Biochemist: The target is a nuclear transport factor 2 family protein from Tamlana.

Target sequence: MNKLIENISDINDLILQGKILEAFDLYYDDNVVIQENNKEGCLGKSENRKQIKRFVEAITEFRSAKPLHVTIGERITMVEWQFDLLHKTRGALNIKKVIVQEWRNNKIIGERQYFGA

Starting minibinder: MDESDFKILKNSDKRSAEEVYDVSMRQGREFFKRIGKDFPPEDVEELMDIHQEAADRQYEKLKAKE

Here is the predicted structure of the unmutated complex.
């Protein structure tokens, strides 16, 4: 529990600074599966990194990231995020989502994202 | 998350299984009450189930060490 709290605090701090790829590289397992709640998951750190990198590189302005609510259980963290971003082809993006992460050996082995209004 | 609740969870190895469980369940109720305003009810229900399972696992893990 103690190490999990340290890790979730550190990854959230990196995200707050817009250091999304750094947070990914540091905390995600080589075999991670990342899934939006109603879609097929993407297996593997390398493939997920390519998708995240494409999104991050399209951000022209990182306006804010706010962790609104957090809950922590045995090997499971949930964080509600509000992101305000400017995207080069999609314009202003206001994203509210809950990120659920499963942890093992101080790495994220699974992540599921839920989107709000 | 309440500051004192966060401290209890951080020091869970020094707390009773019941105390840690009560904190986890209270924090979960607060979390789901707040997100319930903005997220589909079926997603909130799924998140509640995931949290309940995680809290139960933590309780059993701590209880086995007592």
């Amino acid at each position: 529990m103690n190490k999990l709290i340290e890790n979730i605090s550190d990854i959230n701090d990196l995200i707050l600074q817009g250091k999304i790829l750094e947070a990914f590289d540091l905390y995600y397992d080589d075999n991670v599966v990342i899934q939006e709640n109603n879609k097929e998951g993407c297996l593997g750190k390398s493939e997920n990194r390519k998708q995240i990198k494409r999104f991050v590189e399209a951000i022209t302005e990182f306006r804010s990231a706010k962790p609104l609510h957090v809950t922590i259980g045995e090997r499971i963290t949930m964080v509600e995020w509000q992101f305000d971003l400017l995207h080069k082809t999609r314009g202003a993006l206001n994203i509210k989502k809950v990120i659920v992460q499963e942890w093992r050996n101080n790495k994220i082995i699974g992540e599921r994202q839920y989107f709000g209004a | 998350m309440d500051e004192s609740d966060f401290k209890i969870l951080k020091n869970s190895d020094k707390r009773s299984a019941e105390e840690v469980y009560d904190v986890s369940m209270r924090q979960g109720r607060e979390f789901f009450k707040r997100i319930g305003k903005d997220f589909p009810p079926e997603d909130v229900e799924e998140l509640m189930d995931i949290h309940q399972e995680a809290a139960d696992r933590q309780y059993e893990k701590l209880k086995a060490k007592e």

All structures and outcomes here come from computational predictions assessed at the interface, not from measurements.

What does K61M do in the binder's third helix?

Structural biologist: Predicted binding is about the same, so the starting design remains the reference. K61 forms a salt bridge with target E74, whereas methionine simply rests against that residue. The charge pair appears dispensable.

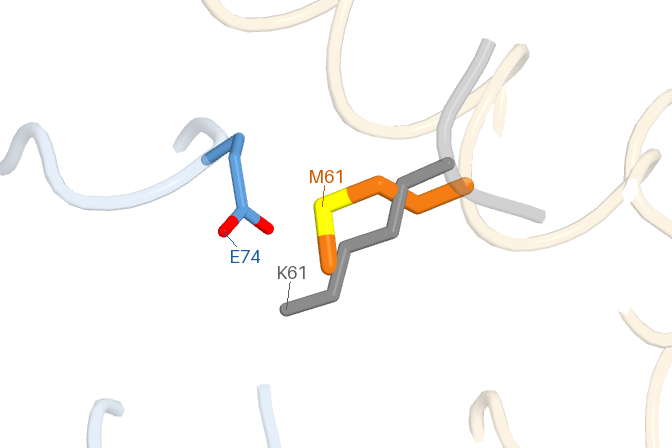
K61M beside target E74, with the old side chain gray, the new one orange and target residues blue. These views use one predicted model apiece and draw its polar contacts as dashes; the text counts only contacts that most of the models share.

Biochemist: And E46Q, in the same helix?

Structural biologist: It leaves predicted binding essentially unchanged. Glutamine gives up the salt bridge to target R112, but keeps the hydrogen bond and packing with target Y114. A new hydrogen bond to target N38 may compensate.

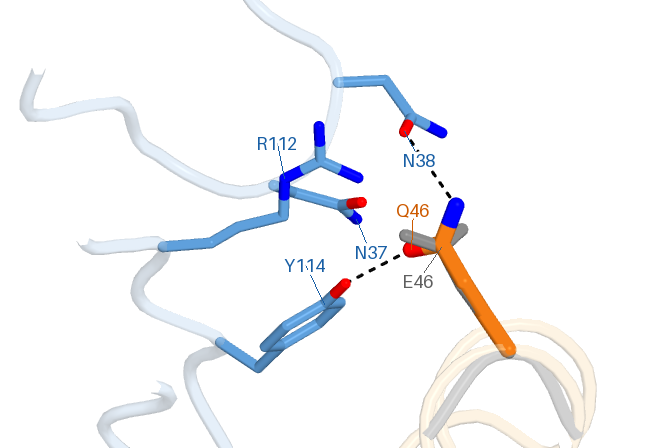
E46Q with target N37, N38, R112 and Y114.

Biochemist: What about F39Q, in the loop before that helix?

Structural biologist: The mutant is expected to bind about as well as the reference. F39 spreads across target E80, K96 to V98 and Y114 to G116. Glutamine touches only V98 and Y114, but hydrogen-bonds to the latter's backbone. That bond and new contacts from the binder's third helix may offset the missing ring.

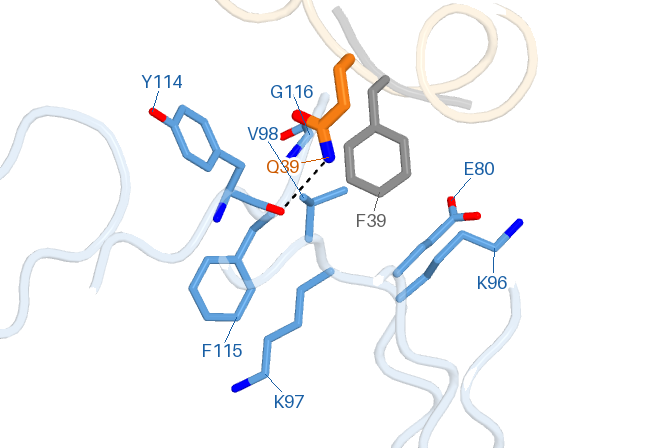
F39Q among target E80, K96 to V98 and Y114 to G116.

Biochemist: How does I35R fare in the second helix?

Structural biologist: Predicted binding is far weaker. I35 lies against target E80 and V98, and with arginine the binder cannot be placed reliably, so there are no new contacts to interpret. A long, charged side chain probably fits poorly beside the nonpolar valine.

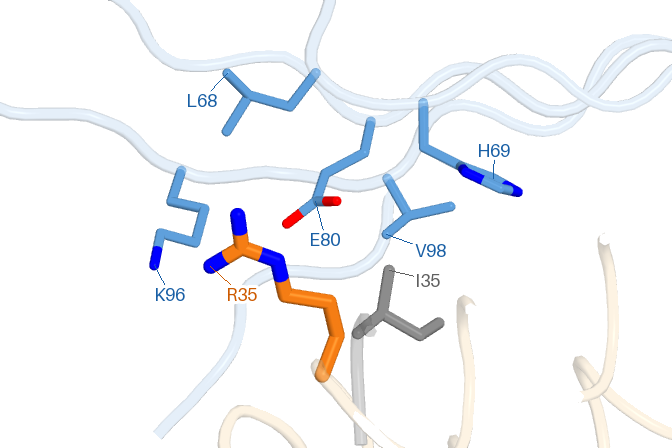
I35R with target L68, H69, E80, K96 and V98.

Biochemist: What happens with D43G, early in the third helix?

Structural biologist: It is predicted to destabilize the complex. D43 hydrogen-bonds to target N37 and touches target Y114, while glycine makes no lasting contact. F39Q also loses the N37 bond without penalty, so the likelier causes are the lost packing or glycine's tendency to loosen helices.

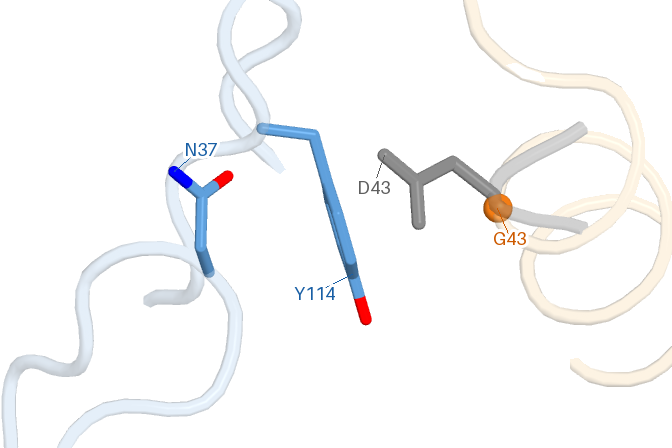
D43G near target N37 and Y114.

Biochemist: And L47I, a turn further along?

Structural biologist: Predicted binding hardly moves. Both isomers sit against target M78, V98 and Y114, and although neighboring contacts shift, this hydrophobic patch seems to accept either shape.

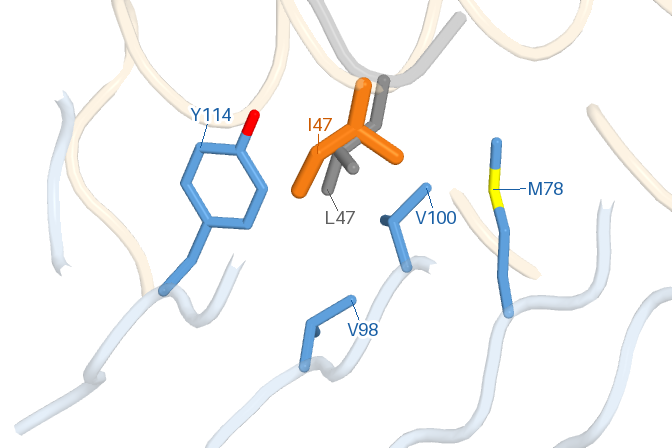
L47I against target M78, V98, V100 and Y114.

Biochemist: What does S24R do in the second helix?

Structural biologist: This mutant is expected to be a stronger binder, and it becomes the reference. Serine only grazes target I72, whereas arginine reaches its backbone with a hydrogen bond. Elsewhere, binder E53 gains a salt bridge to target R75, while binder A54 loses its backbone bond to target E74. The longer reach plausibly helps, though these other shifts may also matter.

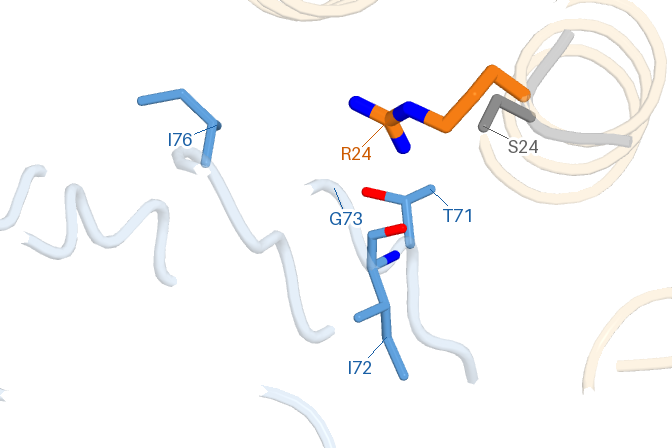
S24R with target T71, I72, G73 and I76.

Biochemist: And R24L, at that same position?

Structural biologist: Predicted binding is stronger again, so L24 is carried forward in the new reference. Leucine trades the backbone hydrogen bond for packing against target I72. Binder L9 now touches I72 too, and binder H51 gains a hydrogen bond to target T71. Taken together, serine, arginine and leucine suggest that reaching I72 helps, and that a nonpolar side chain suits this hydrophobic strand residue best.

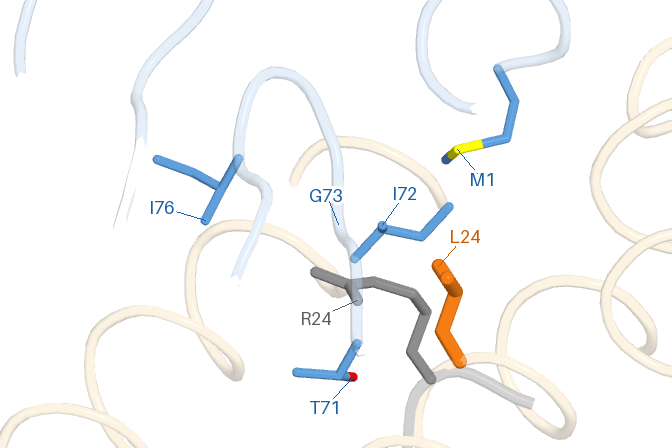
R24L with target M1, T71, I72, G73 and I76.

Biochemist: What about H51L, in the third helix?

Structural biologist: It is predicted to destabilize the complex severely. H51 hydrogen-bonds to target T71 and the backbone of target I72. Leucine still touches both but can form neither bond, probably leaving polar groups covered and without partners.

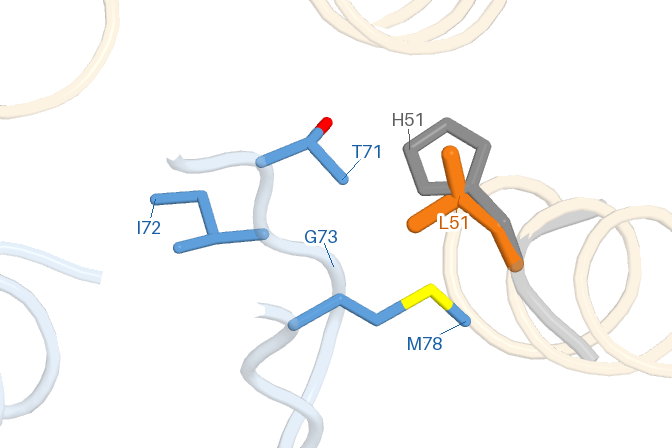
H51L beside target T71, I72, G73 and M78.

Biochemist: And I50V, next door?

Structural biologist: There is little change in predicted binding. Valine keeps isoleucine's contacts with target I76 and M78, so the extra carbon appears unnecessary. The reference retains I50.

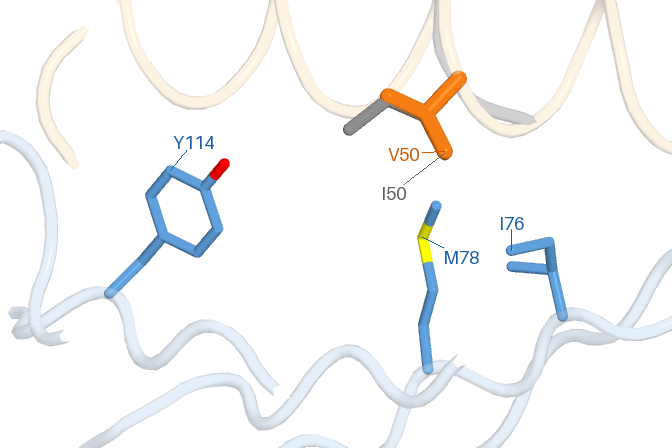
I50V with target I76, M78 and Y114.

Biochemist: How does Q58E fare, later in that helix?

Structural biologist: The mutant is expected to be a much weaker binder. Q58 rests against target M1 and E74, but the glutamate version has no dependable bound arrangement. Since the two side chains are similar in size, repulsion from E74 is a reasonable guess.

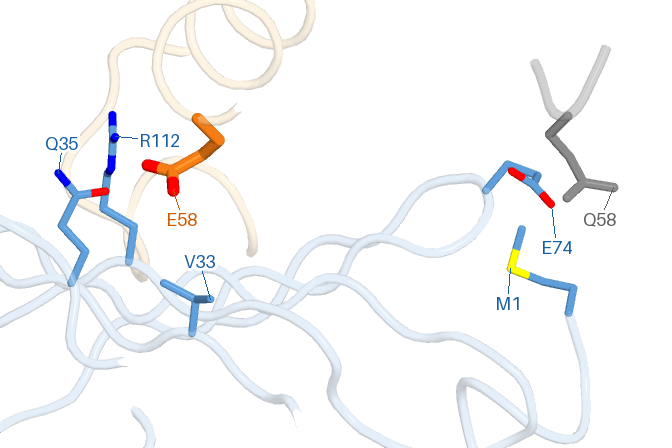
Q58E laid onto the reference's pose, with target M1, V33, Q35, E74 and R112.

Biochemist: Back in the loop, what does F39R do?

Structural biologist: Predicted binding stays level, and the reference keeps F39. Arginine loses most of the ring's broad packing, but still touches target V98, forms a salt bridge with target E80 and hydrogen-bonds to the backbone of target Y114. As with glutamine, polar bonds seem able to replace packing here.

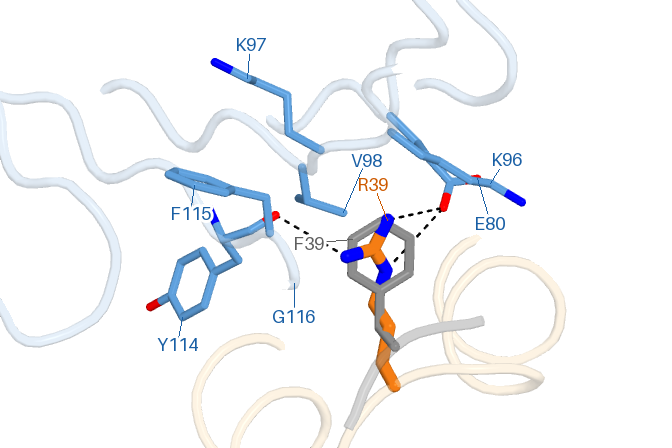
F39R among target E80, K96 to V98 and Y114 to G116.

Biochemist: What about M1Y, at the binder's N-terminus?

Structural biologist: Predicted binding is weaker. The methionine lies against target I72, whereas tyrosine leaves it and merely brushes target V70. A flexible chain may settle onto I72 more easily than a rigid ring.

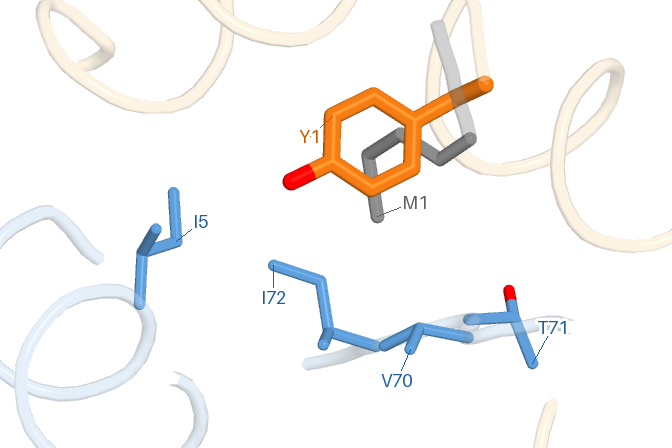
Binder M1Y with target I5, V70, T71 and I72.

Biochemist: And E30A, in the second helix?

Structural biologist: The complex is predicted to be about equally stable. E30 only skims target H69, and alanine has no persistent contact, so there is apparently little to lose.

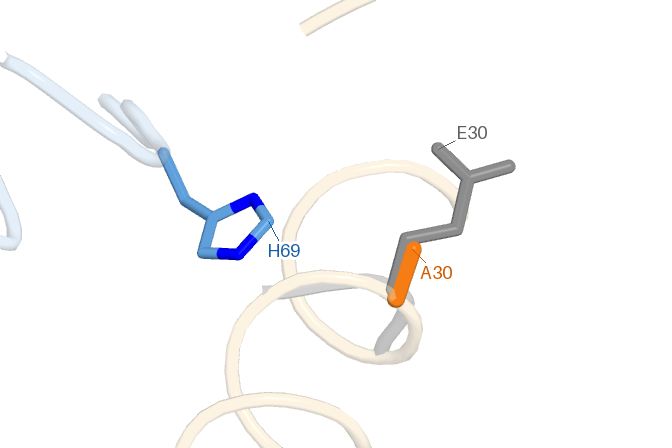
E30A near target H69.

Biochemist: What happens with I35F?

Structural biologist: Predicted binding is much weaker. Phenylalanine keeps isoleucine's contact with target V98 but loses target E80. Further away, binder L9 and L24 both come off target I72. Alongside I35R, this suggests a tight site where larger side chains displace the binder, whether charged or nonpolar.

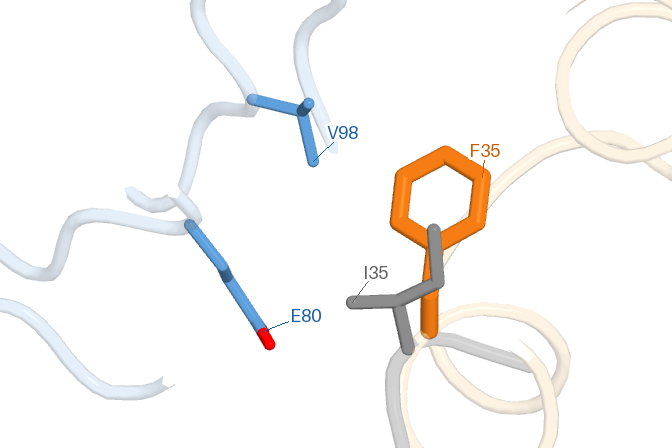
I35F beside target E80 and V98.

Biochemist: How does E46Q behave now that the reference carries L24?

Structural biologist: Again, predicted binding is about the same. Glutamine keeps the hydrogen bond and packing with target Y114 and loses the salt bridge to target R112. This time no bond to target N38 appears, which suggests the salt bridge needs little compensation.

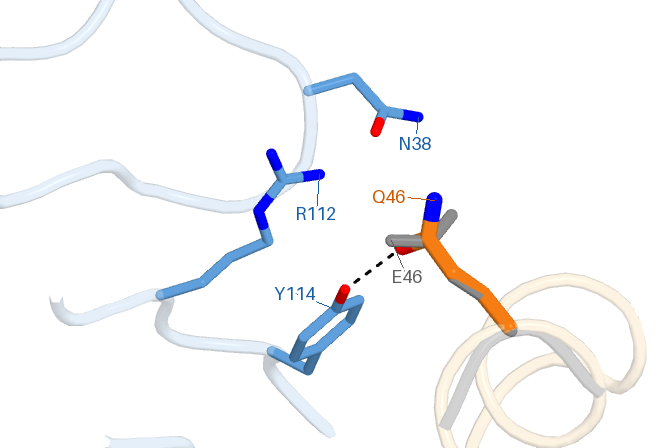
E46Q with target N38, R112 and Y114.

Biochemist: Which design comes out best overall?

Structural biologist: The one carrying only S24L, reached by way of arginine. It is expected to be a far stronger binder than the starting design, and its interface is predicted with confidence.

Final sequence: MDESDFKILKNSDKRSAEEVYDVLMRQGREFFKRIGKDFPPEDVEELMDIHQEAADRQYEKLKAKE

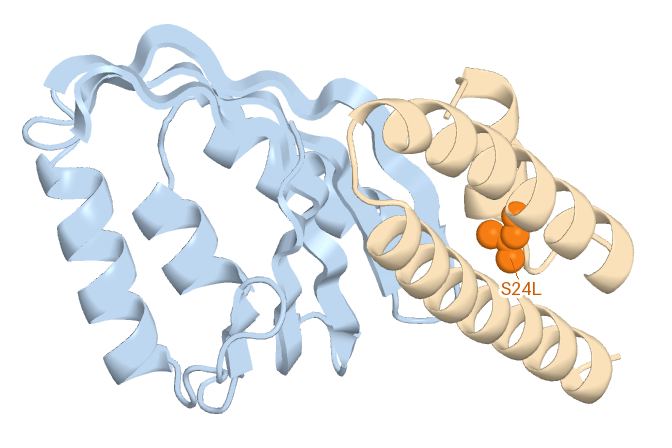
The whole final complex, with the target pale blue, the binder pale orange and the S24L side chain as orange spheres.

Biochemist: So what does this target want from a binder?

Structural biologist: The predictions favor nonpolar side chains over the target's strands. Target I72 is covered by binder M1, L9 and L24, with leucine the best residue tried at 24 and methionine preferred to tyrosine at 1. The patch around target M78 and V98 takes binder F31, F32, I35, L47 and I50. Conservative swaps are tolerated at 47 and 50, the two phenylalanines are untested, and 35 favors compact isoleucine.

Among the binder's polar positions, the predictions favor histidine at 51 for hydrogen bonds to target T71 and I72, neutral glutamine at 58 beside target E74, and aspartate over glycine at 43. Binder positions 30, 39, 46 and 61 are more forgiving, and the salt bridges from the last two seem optional. The changes to avoid most, for predicted binding, are extra bulk at 35, loss of hydrogen bonding at 51 and a negative charge at 58.